Changes to an antibody Fv against a bacterial nucleotidyl transferase domain

The binder covered a surface made of a helical face, a short stretch of strand and the neighbouring loops, where hydrophobic side chains lay among acidic ones. The target was a bacterial polymerase nucleotidyl transferase domain-containing protein, possibly represented by just one domain.

Target sequence: MEKARIELPKDKIADFCKKWKVQEFALFGSVLRDDFMPESDVDVLVDFEPDARRSLLDIGTMVDDLQKIFGREVDLLTRKAVEQSRNYIRRKEILSSIEVVYVA

Starting Fv: VH: DVQLKQSGPGLVQPSQSLSITCTVSGFSLTDDIIHWVRQSPGKGLEWLGVIRTDGSARYNAAFISRLTISKDNSKSQVFFKMNSLQANDTGIYYCGRGDERSSMDYWGQGTSVTVSS VL: DIQMTQTTSSLSASLGDRVTISCRASQDVFIYLNWYQQKPDGTVKLLIYYIINLESGVPSRFSGSGSGTDYSLTISNLEQEDIATYFCQQRFGSQKTFGGGTKLEIK

Modelled complex:
């Protein structure tokens, strides 16, 4: 697992995860690599507790919340959406290179 | 009232530099980011780049060698400069505010740019 | 880069009609799909962000739908002011790309 290239606001991430019933919060993408720049976007993968149900409106609100937490553009993906994606190359890239930041 | 006003309509010399100033009001450049997009007859809408609240910029890879975006927060101005214009750079250039939703919710009026051979 | 395709470049409909404009992405863009309206005078505004969310001030007759690579903008009860060109845009990742646009005309 590669280590994140930014300082993580772990208390705010934990509060976010409790609010939205997220059981696993992970980073992926450039934030885990040497090509990450201070101005780079942050890619986030979340996995929900089994009984959580989230609409597209909820996911949109979650993105807004994360962008306030990180102070920059965030690409939030859910594990379910990534696993159901027909772009199997992108799916493999994401799921094979994550750093877990929070576990419920 | 959110507004983005673009200066410098019109005529641009071929093979020269294009400079556009986007003056914003109703919000602060320390709170919101500014995207640049152009619309051309051959390629439709193209995203060109963004300047963020901290002054860092990111560019479309196709333009990175000749495009500079900068700003002056105290004057509420964003500066767009593109070098070495060619005929296919003809189009309408827009600045637009990016909000917390990472989209362009307010657009400037556009700057029509014609590059003749 | 993710290509966005609007195969219908022009569409005619009558006042009061329900119109659906389609947009296809070359790969999954998840929720990161927006719709813009460009009026004939060139002014552009955001209509919908994150597939379904209406921007403030946008009439409720506009709605968005879709998932994966296939997305739609629907205008119910078409009005004269809806004469415009409609663009989808993806914002997944660092590159932002637009569809070619669908010009809507009233018969």
């Amino acid at each position: 697992m590669e280590k994140a290239r930014i300082e993580l606001p772990k208390d705010k991430i934990a509060d976010f995860c409790k609010k939205w019933k997220v059981q696993e919060f992970a980073l992926f993408g450039s934030v885990l690599r040497d090509d990450f720049m201070p101005e780079s976007d942050v890619d986030v993968l979340v996995d929900f507790e089994p009984d959580a149900r989230r609409s597209l409106l909820d996911i949109g609100t979650m993105v807004d919340d994360l962008q306030k937490i990180f102070g920059r553009e965030v690409d939030l993906l859910t594990r379910k959406a990534v696993e159901q994606s027909r772009n199997y190359i992108r799916r493999k890239e994401i799921l094979s290179s994550i750093e877990v930041v929070y576990v419920a | 009232d959110v507004q983005l006003k673009q200066s410098g309509p019109g005529l641009v010399q071929p093979s020269q530099s294009l400079s556009i100033t986007c003056t914003v009001s109703g919000f602060s450049l320390t709170d919101d980011i500014i995207h640049w997009v152009r619309q051309s007859p051959g390629k439709g809408l193209e995203w060109l780049g963004v300047i963020r609240t901290d002054g860092s910029a990111r560019y479309n890879a196709a333009f990175i060698s000749r495009l500079t975006i900068s700003k002056d927060n105290s004057k509420s101005q964003v500066f767009f400069k593109m070098n070495s214009l060619q005929a296919n750079d003809t189009g309408i250039y827009y600045c637009g505010r990016g909000d917390e939703r990472s989209s362009m919710d307010y657009w400037g009026q556009g700057t029509s740019v014609t590059v003749s051979s | 880069d993710i290509q966005m395709t609007q195969t219908t470049s022009s569409l005619s409909a009558s006042l009061g009609d329900r119109v659906t404009i389609s947009c296809r992405a070359s790969q999954d863009v998840f929720i990161y799909l927006n719709w813009y309206q460009q009026k004939p005078d060139g002014t552009v505004k955001l209509l919908i962000y994150y597939i379904i969310n209406l921007e403030s001030g946008v009439p409720s007759r506009f709605s968005g739908s879709g998932s994966g690579t296939d997305y739609s903008l629907t205008i119910s009860n078409l009005e004269q002011e809806d004469i415009a060109t409609y663009f989808c845009q993806q914002r997944f990742g660092s590159q932002k790309t637009f569809g070619g646009g669908t010009k809507l005309e009233i018969k």

Residues are numbered sequentially along each chain, not by an antibody scheme. All structures and outcomes here were computed, and none was measured in an assay. Each trial was built on and compared with the best design up to that point, called the baseline.

Trial 1. Light-chain K96S replaced a CDR-L3 lysine that formed a salt bridge with target E73. From what the model said, K96S likely diminished binding greatly. The variant had no reliable bound pose, probably because serine is too short and lacks the charge to pair with the glutamate. The baseline stood.

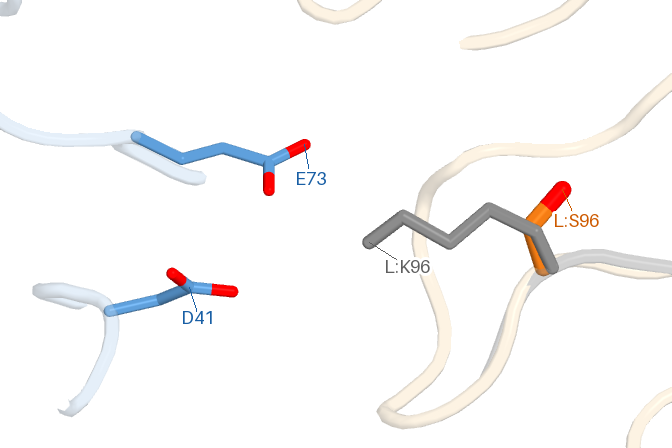
Light-chain K96S overlaid on the baseline pose near target D41 and E73, with the old side chain gray, the new one orange and target residues blue. Here and below, any dashes link polar atoms that lie close in one sampled model; only those that persist from model to model count as bonds in the text.

Trial 2. Heavy-chain S103A changed a CDR-H3 serine with no consistent target contact. For this variant, we expected much weaker binding than the baseline's, and it was dropped. The model could not place it with confidence. The contacts did not explain this, though the hydroxyl may have supported the loop's shape.

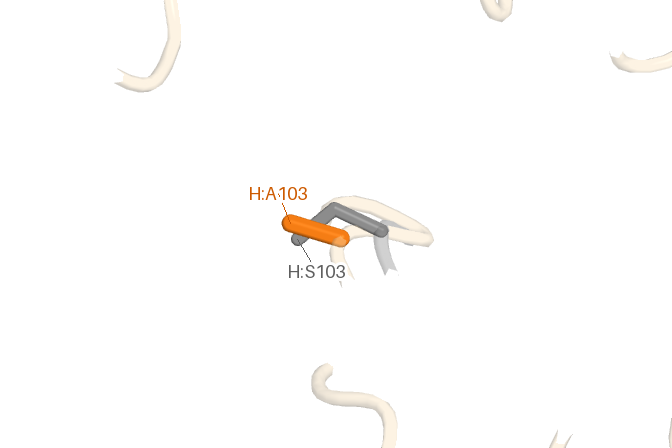
Heavy-chain S103A, with no target residue near enough to draw.

Trial 3. Heavy-chain S102G removed a CDR-H3 side chain that rested against target E73. It was predicted to weaken binding sharply and was not kept. No dependable complex emerged. Glycine may have both given up the contact and made the loop too flexible.

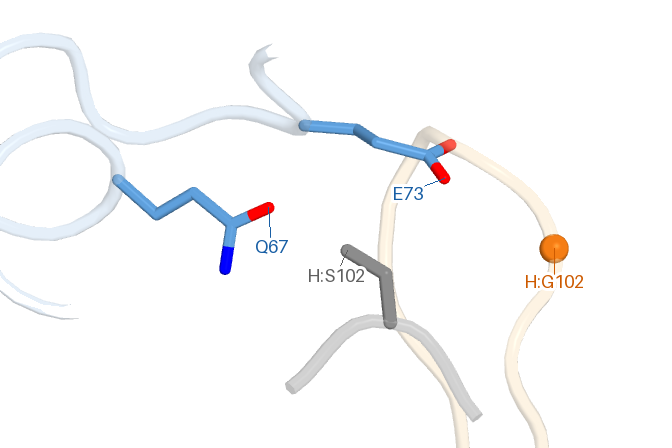
Heavy-chain S102G overlaid on the baseline pose near target Q67 and E73.

Trial 4. Heavy-chain D99N was combined with light-chain N53R/K96R. D99 had no stable target contact, N53 in CDR-L2 grazed target L57, and K96 paired with target E73. The modelled interaction benefited, and this variant became the baseline. R53 lay against target L57, hydrogen-bonded to its backbone and to T61, and formed a salt bridge with D64. N99 remained out of contact, and R96 only brushed E73. Light-chain Y50 gained a hydrogen bond to target D64, while light-chain Y32 stopped packing against L76. Arginine's reach along the helix was a plausible source of the gain, but no change was tested alone.

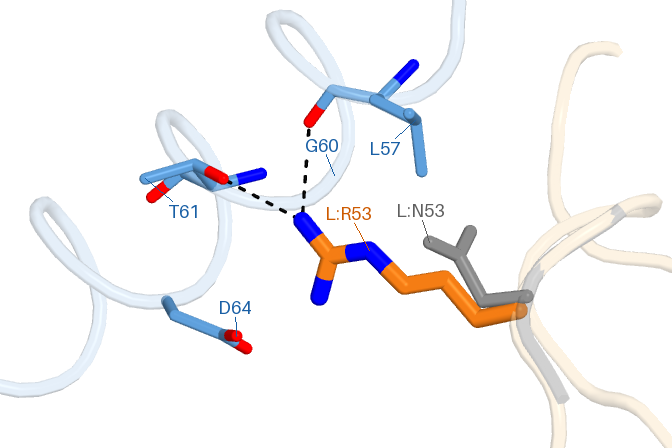
Light-chain N53R with target L57, G60, T61 and D64.

Trial 5. Light-chain Y32K replaced a CDR-L1 tyrosine that sat against target D75 and hydrogen-bonded to the backbone of L76. The change hurt predicted binding badly and was discarded. The docking became uncertain. Despite the nearby acid, a flexible cation apparently could not substitute for a rigid ring holding a hydroxyl at the strand.

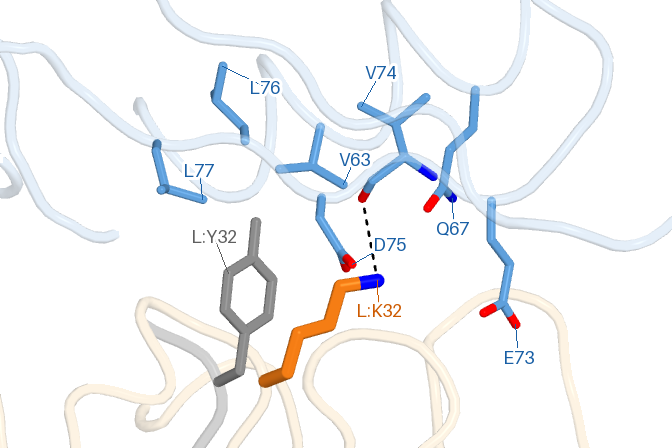
Light-chain Y32K with target V63, E73, D75 and L76.

Trial 6. Light-chain Y50R/I52P/F92S altered three contact residues. Y50 covered target G60 and V63 and hydrogen-bonded to D64, I52 lay against L56 and L57, and F92 against L77 and R90. According to the model, the set likely reduced binding severely, so the baseline stayed. No trustworthy pose was found. Lost hydrophobic packing and proline's constraint on CDR-L2 could each have contributed.

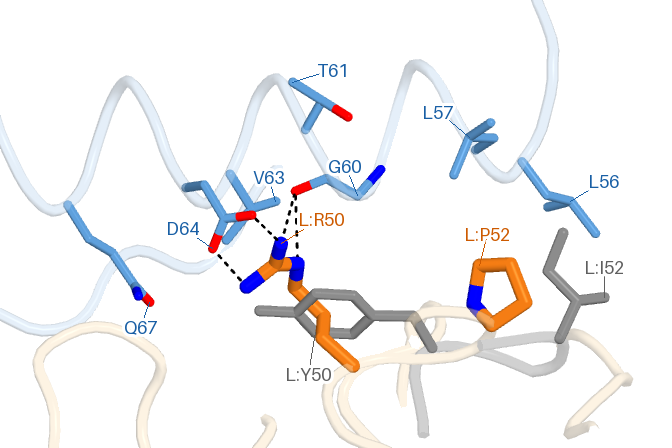
Light-chain Y50R/I52P with target L56, L57, G60, V63 and D64.

Trial 7. Heavy-chain S102N was combined with light-chain I52V/F92L. S102 touched and hydrogen-bonded to target E73, I52 contacted L56 and L57, and F92 contacted L77 and R90. We expected binding far below the baseline's, and the variant was set aside. Its position on the target was unresolved. Each change kept its chemical class, which suggested that size and shape mattered, though the effects could not be separated.

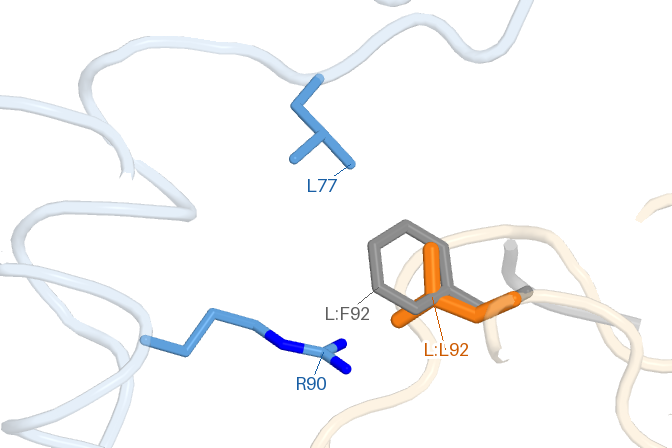
Light-chain F92L with target L77 and R90.

Trial 8. Light-chain Y32R changed the tyrosine that met target D75 and the L76 backbone. It weakened computed binding greatly and was rejected. As with lysine, the model found no convincing arrangement, suggesting that this site needed tyrosine's shape more than a positive charge.

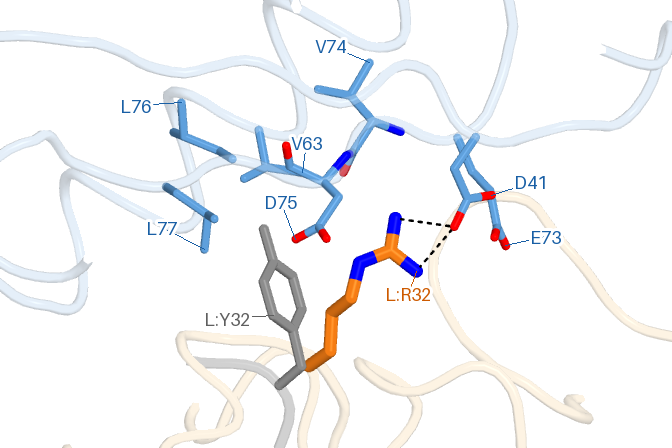
Light-chain Y32R with target V63, E73, D75 and L76.

Trial 9. Heavy-chain R101K changed a CDR-H3 arginine that only just reached target D64. The predicted interaction suffered, and arginine was retained. Lysine made glancing contact with target D64 and Q67. These contacts did little to explain the loss, but keeping the charge was evidently not enough.

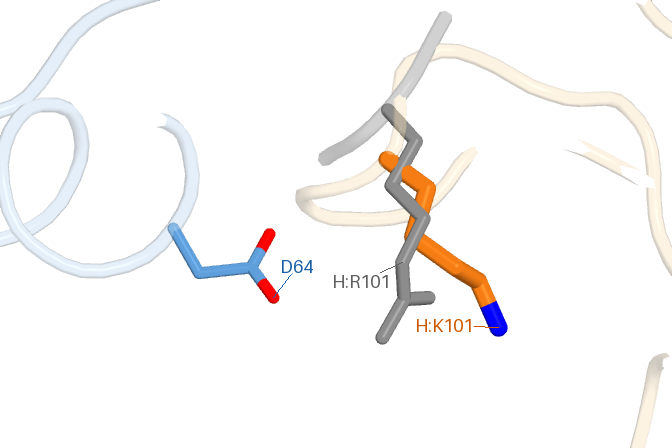
Heavy-chain R101K with target D64.

Trial 10. Light-chain Y50T replaced the CDR-L2 tyrosine that covered target G60 and V63 and hydrogen-bonded to D64. The change hurt modelled binding considerably and was not adopted. The pose was unreliable. A glycine leaves room on a helix for a flat ring, and threonine was probably too short to fill that space or reach D64.

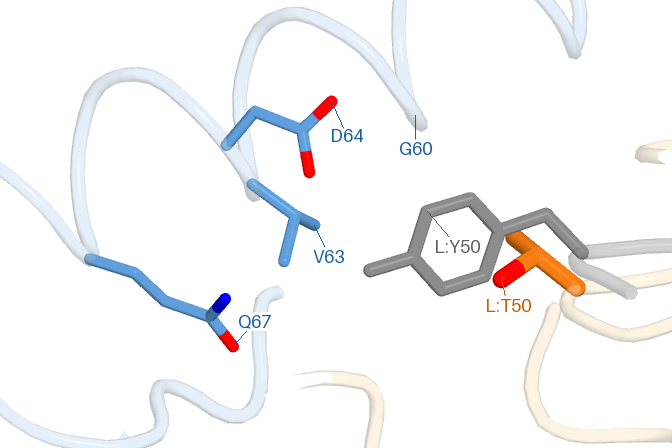
Light-chain Y50T with target G60, V63, D64 and Q67.

Trial 11. Light-chain F92D replaced the CDR-L3 ring lying against target L77 and R90. By the model's account, it likely diminished binding steeply, leaving the baseline in place. No well-defined complex formed in the prediction. Aspartate could in principle pair with R90, but losing the ring and putting a charge beside leucine probably cost more.

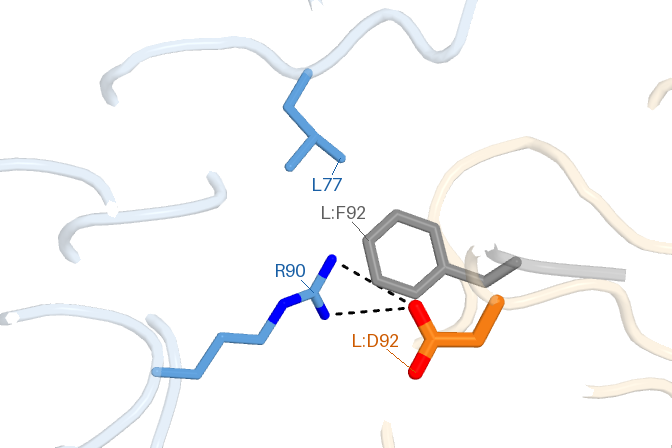
Light-chain F92D with target L77 and R90.

Trial 12. Heavy-chain R52S shortened a CDR-H2 arginine that lay against target E39 and hydrogen-bonded to its backbone. For this variant, we expected weaker binding than the baseline's, and it was dropped. Serine still touched E39 but lost the hydrogen bond. Arginine's length and charge probably suited this acidic loop better.

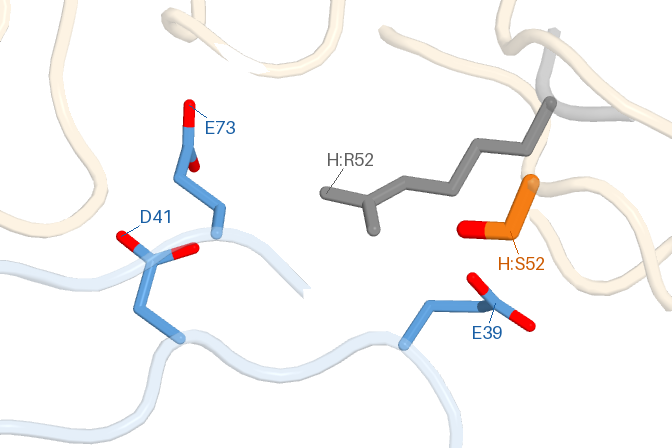
Heavy-chain R52S with target E39, D41 and E73.

Trial 13. Light-chain R96N changed the arginine that brushed target E73. It was predicted to weaken binding drastically and was not kept. The model could not settle on a pose. Together with K96S, this suggested that a long, positive side chain mattered here even when its direct contact was light.

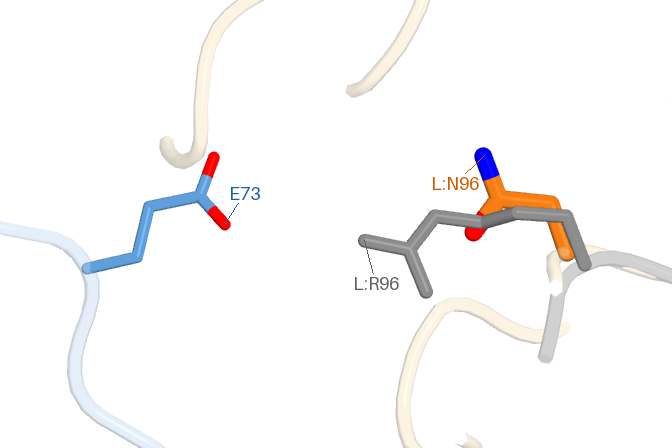
Light-chain R96N overlaid on the baseline pose near target E73.

Trial 14. Light-chain I52T changed the CDR-L2 isoleucine nestled against target L56 and L57. The computed interaction suffered heavily, and isoleucine stayed. Threonine lost L57 and only grazed L56, although light-chain Q27 gained contact with target R90. A smaller, polar side chain was probably a poor partner for the leucines.

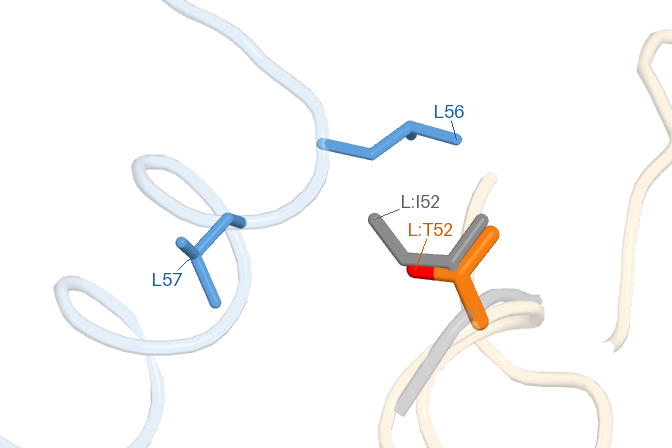
Light-chain I52T with target L56 and L57.

Trial 15. Heavy-chain D54G removed a CDR-H2 aspartate with no persistent target contact. The change helped predicted binding and entered the baseline. The G54 backbone hydrogen-bonded to target E39, and heavy-chain S56 also gained a hydrogen bond to it. Removing a negative charge and freeing the backbone may have let the loop approach the glutamate.

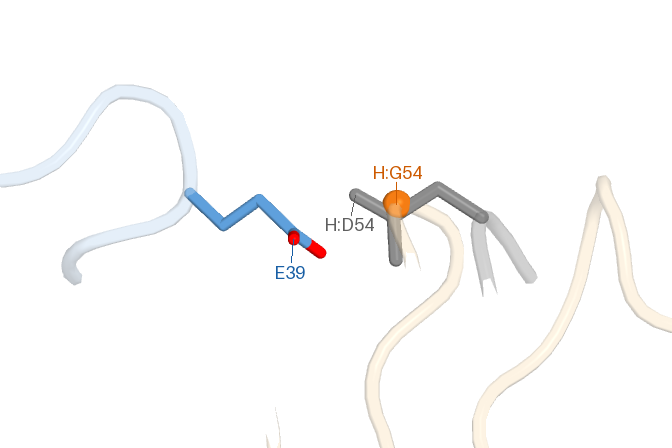
Heavy-chain D54G with target E39.

Trial 16. Heavy-chain R101E replaced the arginine that, in the current baseline, formed a salt bridge with target D64. From what the model said, it likely diminished binding greatly, and it was discarded. Glutamate sat close to D64, where like charges probably repelled. Hydrogen bonds were also lost from the heavy-chain E100 backbone to target Q67, the light-chain D28 backbone to R90, and light-chain Y50 to D64.

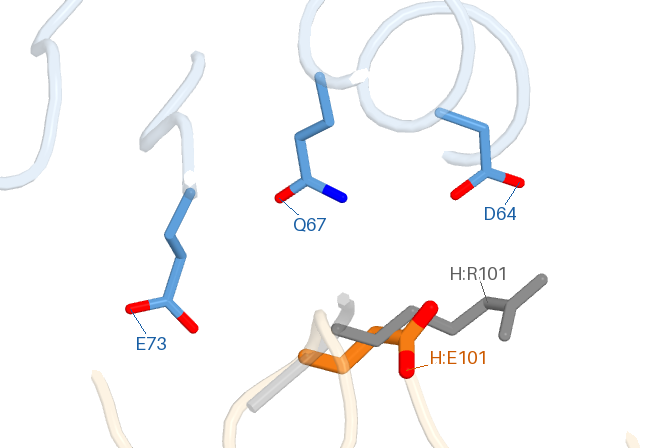
Heavy-chain R101E with target D64, Q67 and E73.

Trial 17. Heavy-chain R101H changed the same arginine paired with target D64. We expected stronger binding than the baseline's, and the variant took its place. Histidine hydrogen-bonded to D64. Heavy-chain S102 and light-chain R91 gained hydrogen bonds to target Q67, and light-chain Y50 packed against D64. Heavy-chain G54 lost its bond to target E39, and light-chain F30 its contact with V82. Given the lysine and glutamate results, a compact donor probably fitted better than a long charged side chain, letting its neighbours settle against the helix.

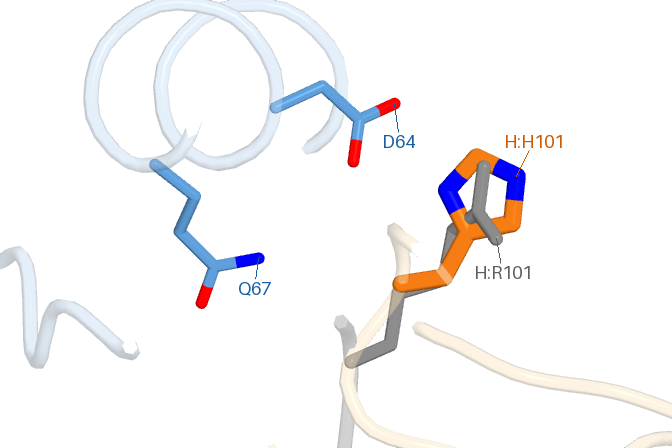
Heavy-chain R101H with target D64 and Q67.

Trial 18. Light-chain Y32V/Y50R/I51S changed residues in CDR-L1 and CDR-L2. Y32 contacted target V63, D75 and the L76 backbone, Y50 contacted G60, V63 and D64, and I51 lay against L56. The combination was predicted to weaken binding sharply and was rejected. No credible pose remained. The loss could not be assigned to one change, but it agreed with the earlier single replacements of both tyrosines.

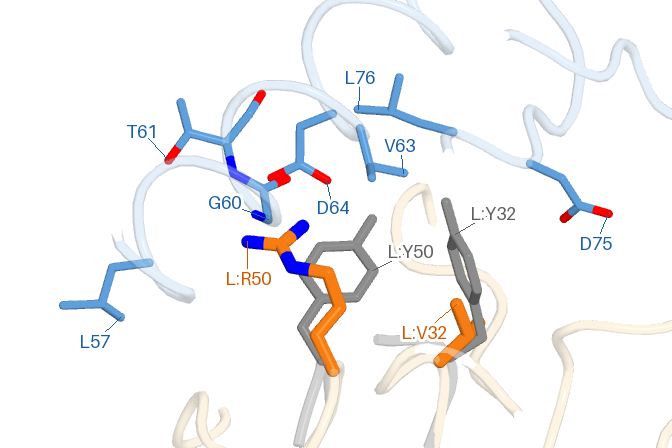
Light-chain Y32V/Y50R overlaid on the baseline pose near target G60, V63, D64, D75 and L76.

The best design was that of trial 17, carrying heavy-chain D54G/D99N/R101H and light-chain N53R/K96R. Its modelled interface was confident, and its predicted binding was far better than the starting design's.

Final Fv: VH: DVQLKQSGPGLVQPSQSLSITCTVSGFSLTDDIIHWVRQSPGKGLEWLGVIRTGGSARYNAAFISRLTISKDNSKSQVFFKMNSLQANDTGIYYCGRGNEHSSMDYWGQGTSVTVSS VL: DIQMTQTTSSLSASLGDRVTISCRASQDVFIYLNWYQQKPDGTVKLLIYYIIRLESGVPSRFSGSGSGTDYSLTISNLEQEDIATYFCQQRFGSQRTFGGGTKLEIK

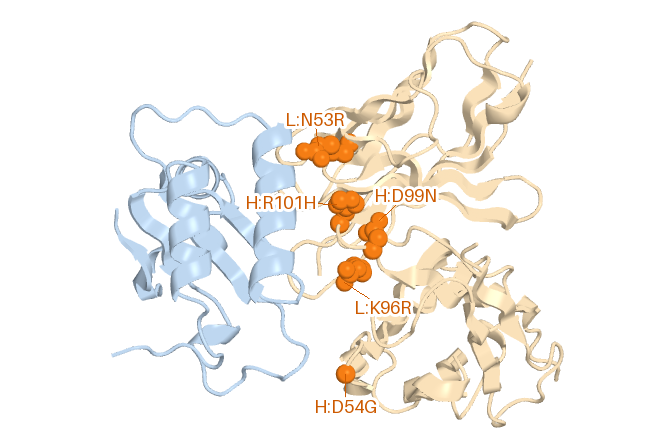
The final complex, with the target pale blue, the binder pale orange and side chains that differ from the start shown as orange spheres.

Against this target, the predictions favored a hydrophobic and aromatic core on the light chain: Y32 at target V63, D75 and the L76 backbone, Y50 over G60, V63 and D64, I52 against L56 and L57, and F92 on L77 and R90. Light-chain F30, I31 and I51 extended that packing but were not tested individually.

Around the core, the predictions favored basic residues and hydrogen-bond donors facing the target's acids. On the light chain, this meant a long cation at position 96 for target E73, with R91 paired to D75. R53 along the helix was also part of the best design, though it arrived with other changes. On the heavy chain, it meant R52 and G54 near target E39, H101 at D64, S102 at Q67 and E73, and serine kept at 103. The predictions disfavored shrinking the core residues or making them polar or charged, trading light-chain Y32 for a cation, placing a short neutral residue at light-chain 96, and setting an acid opposite target D64.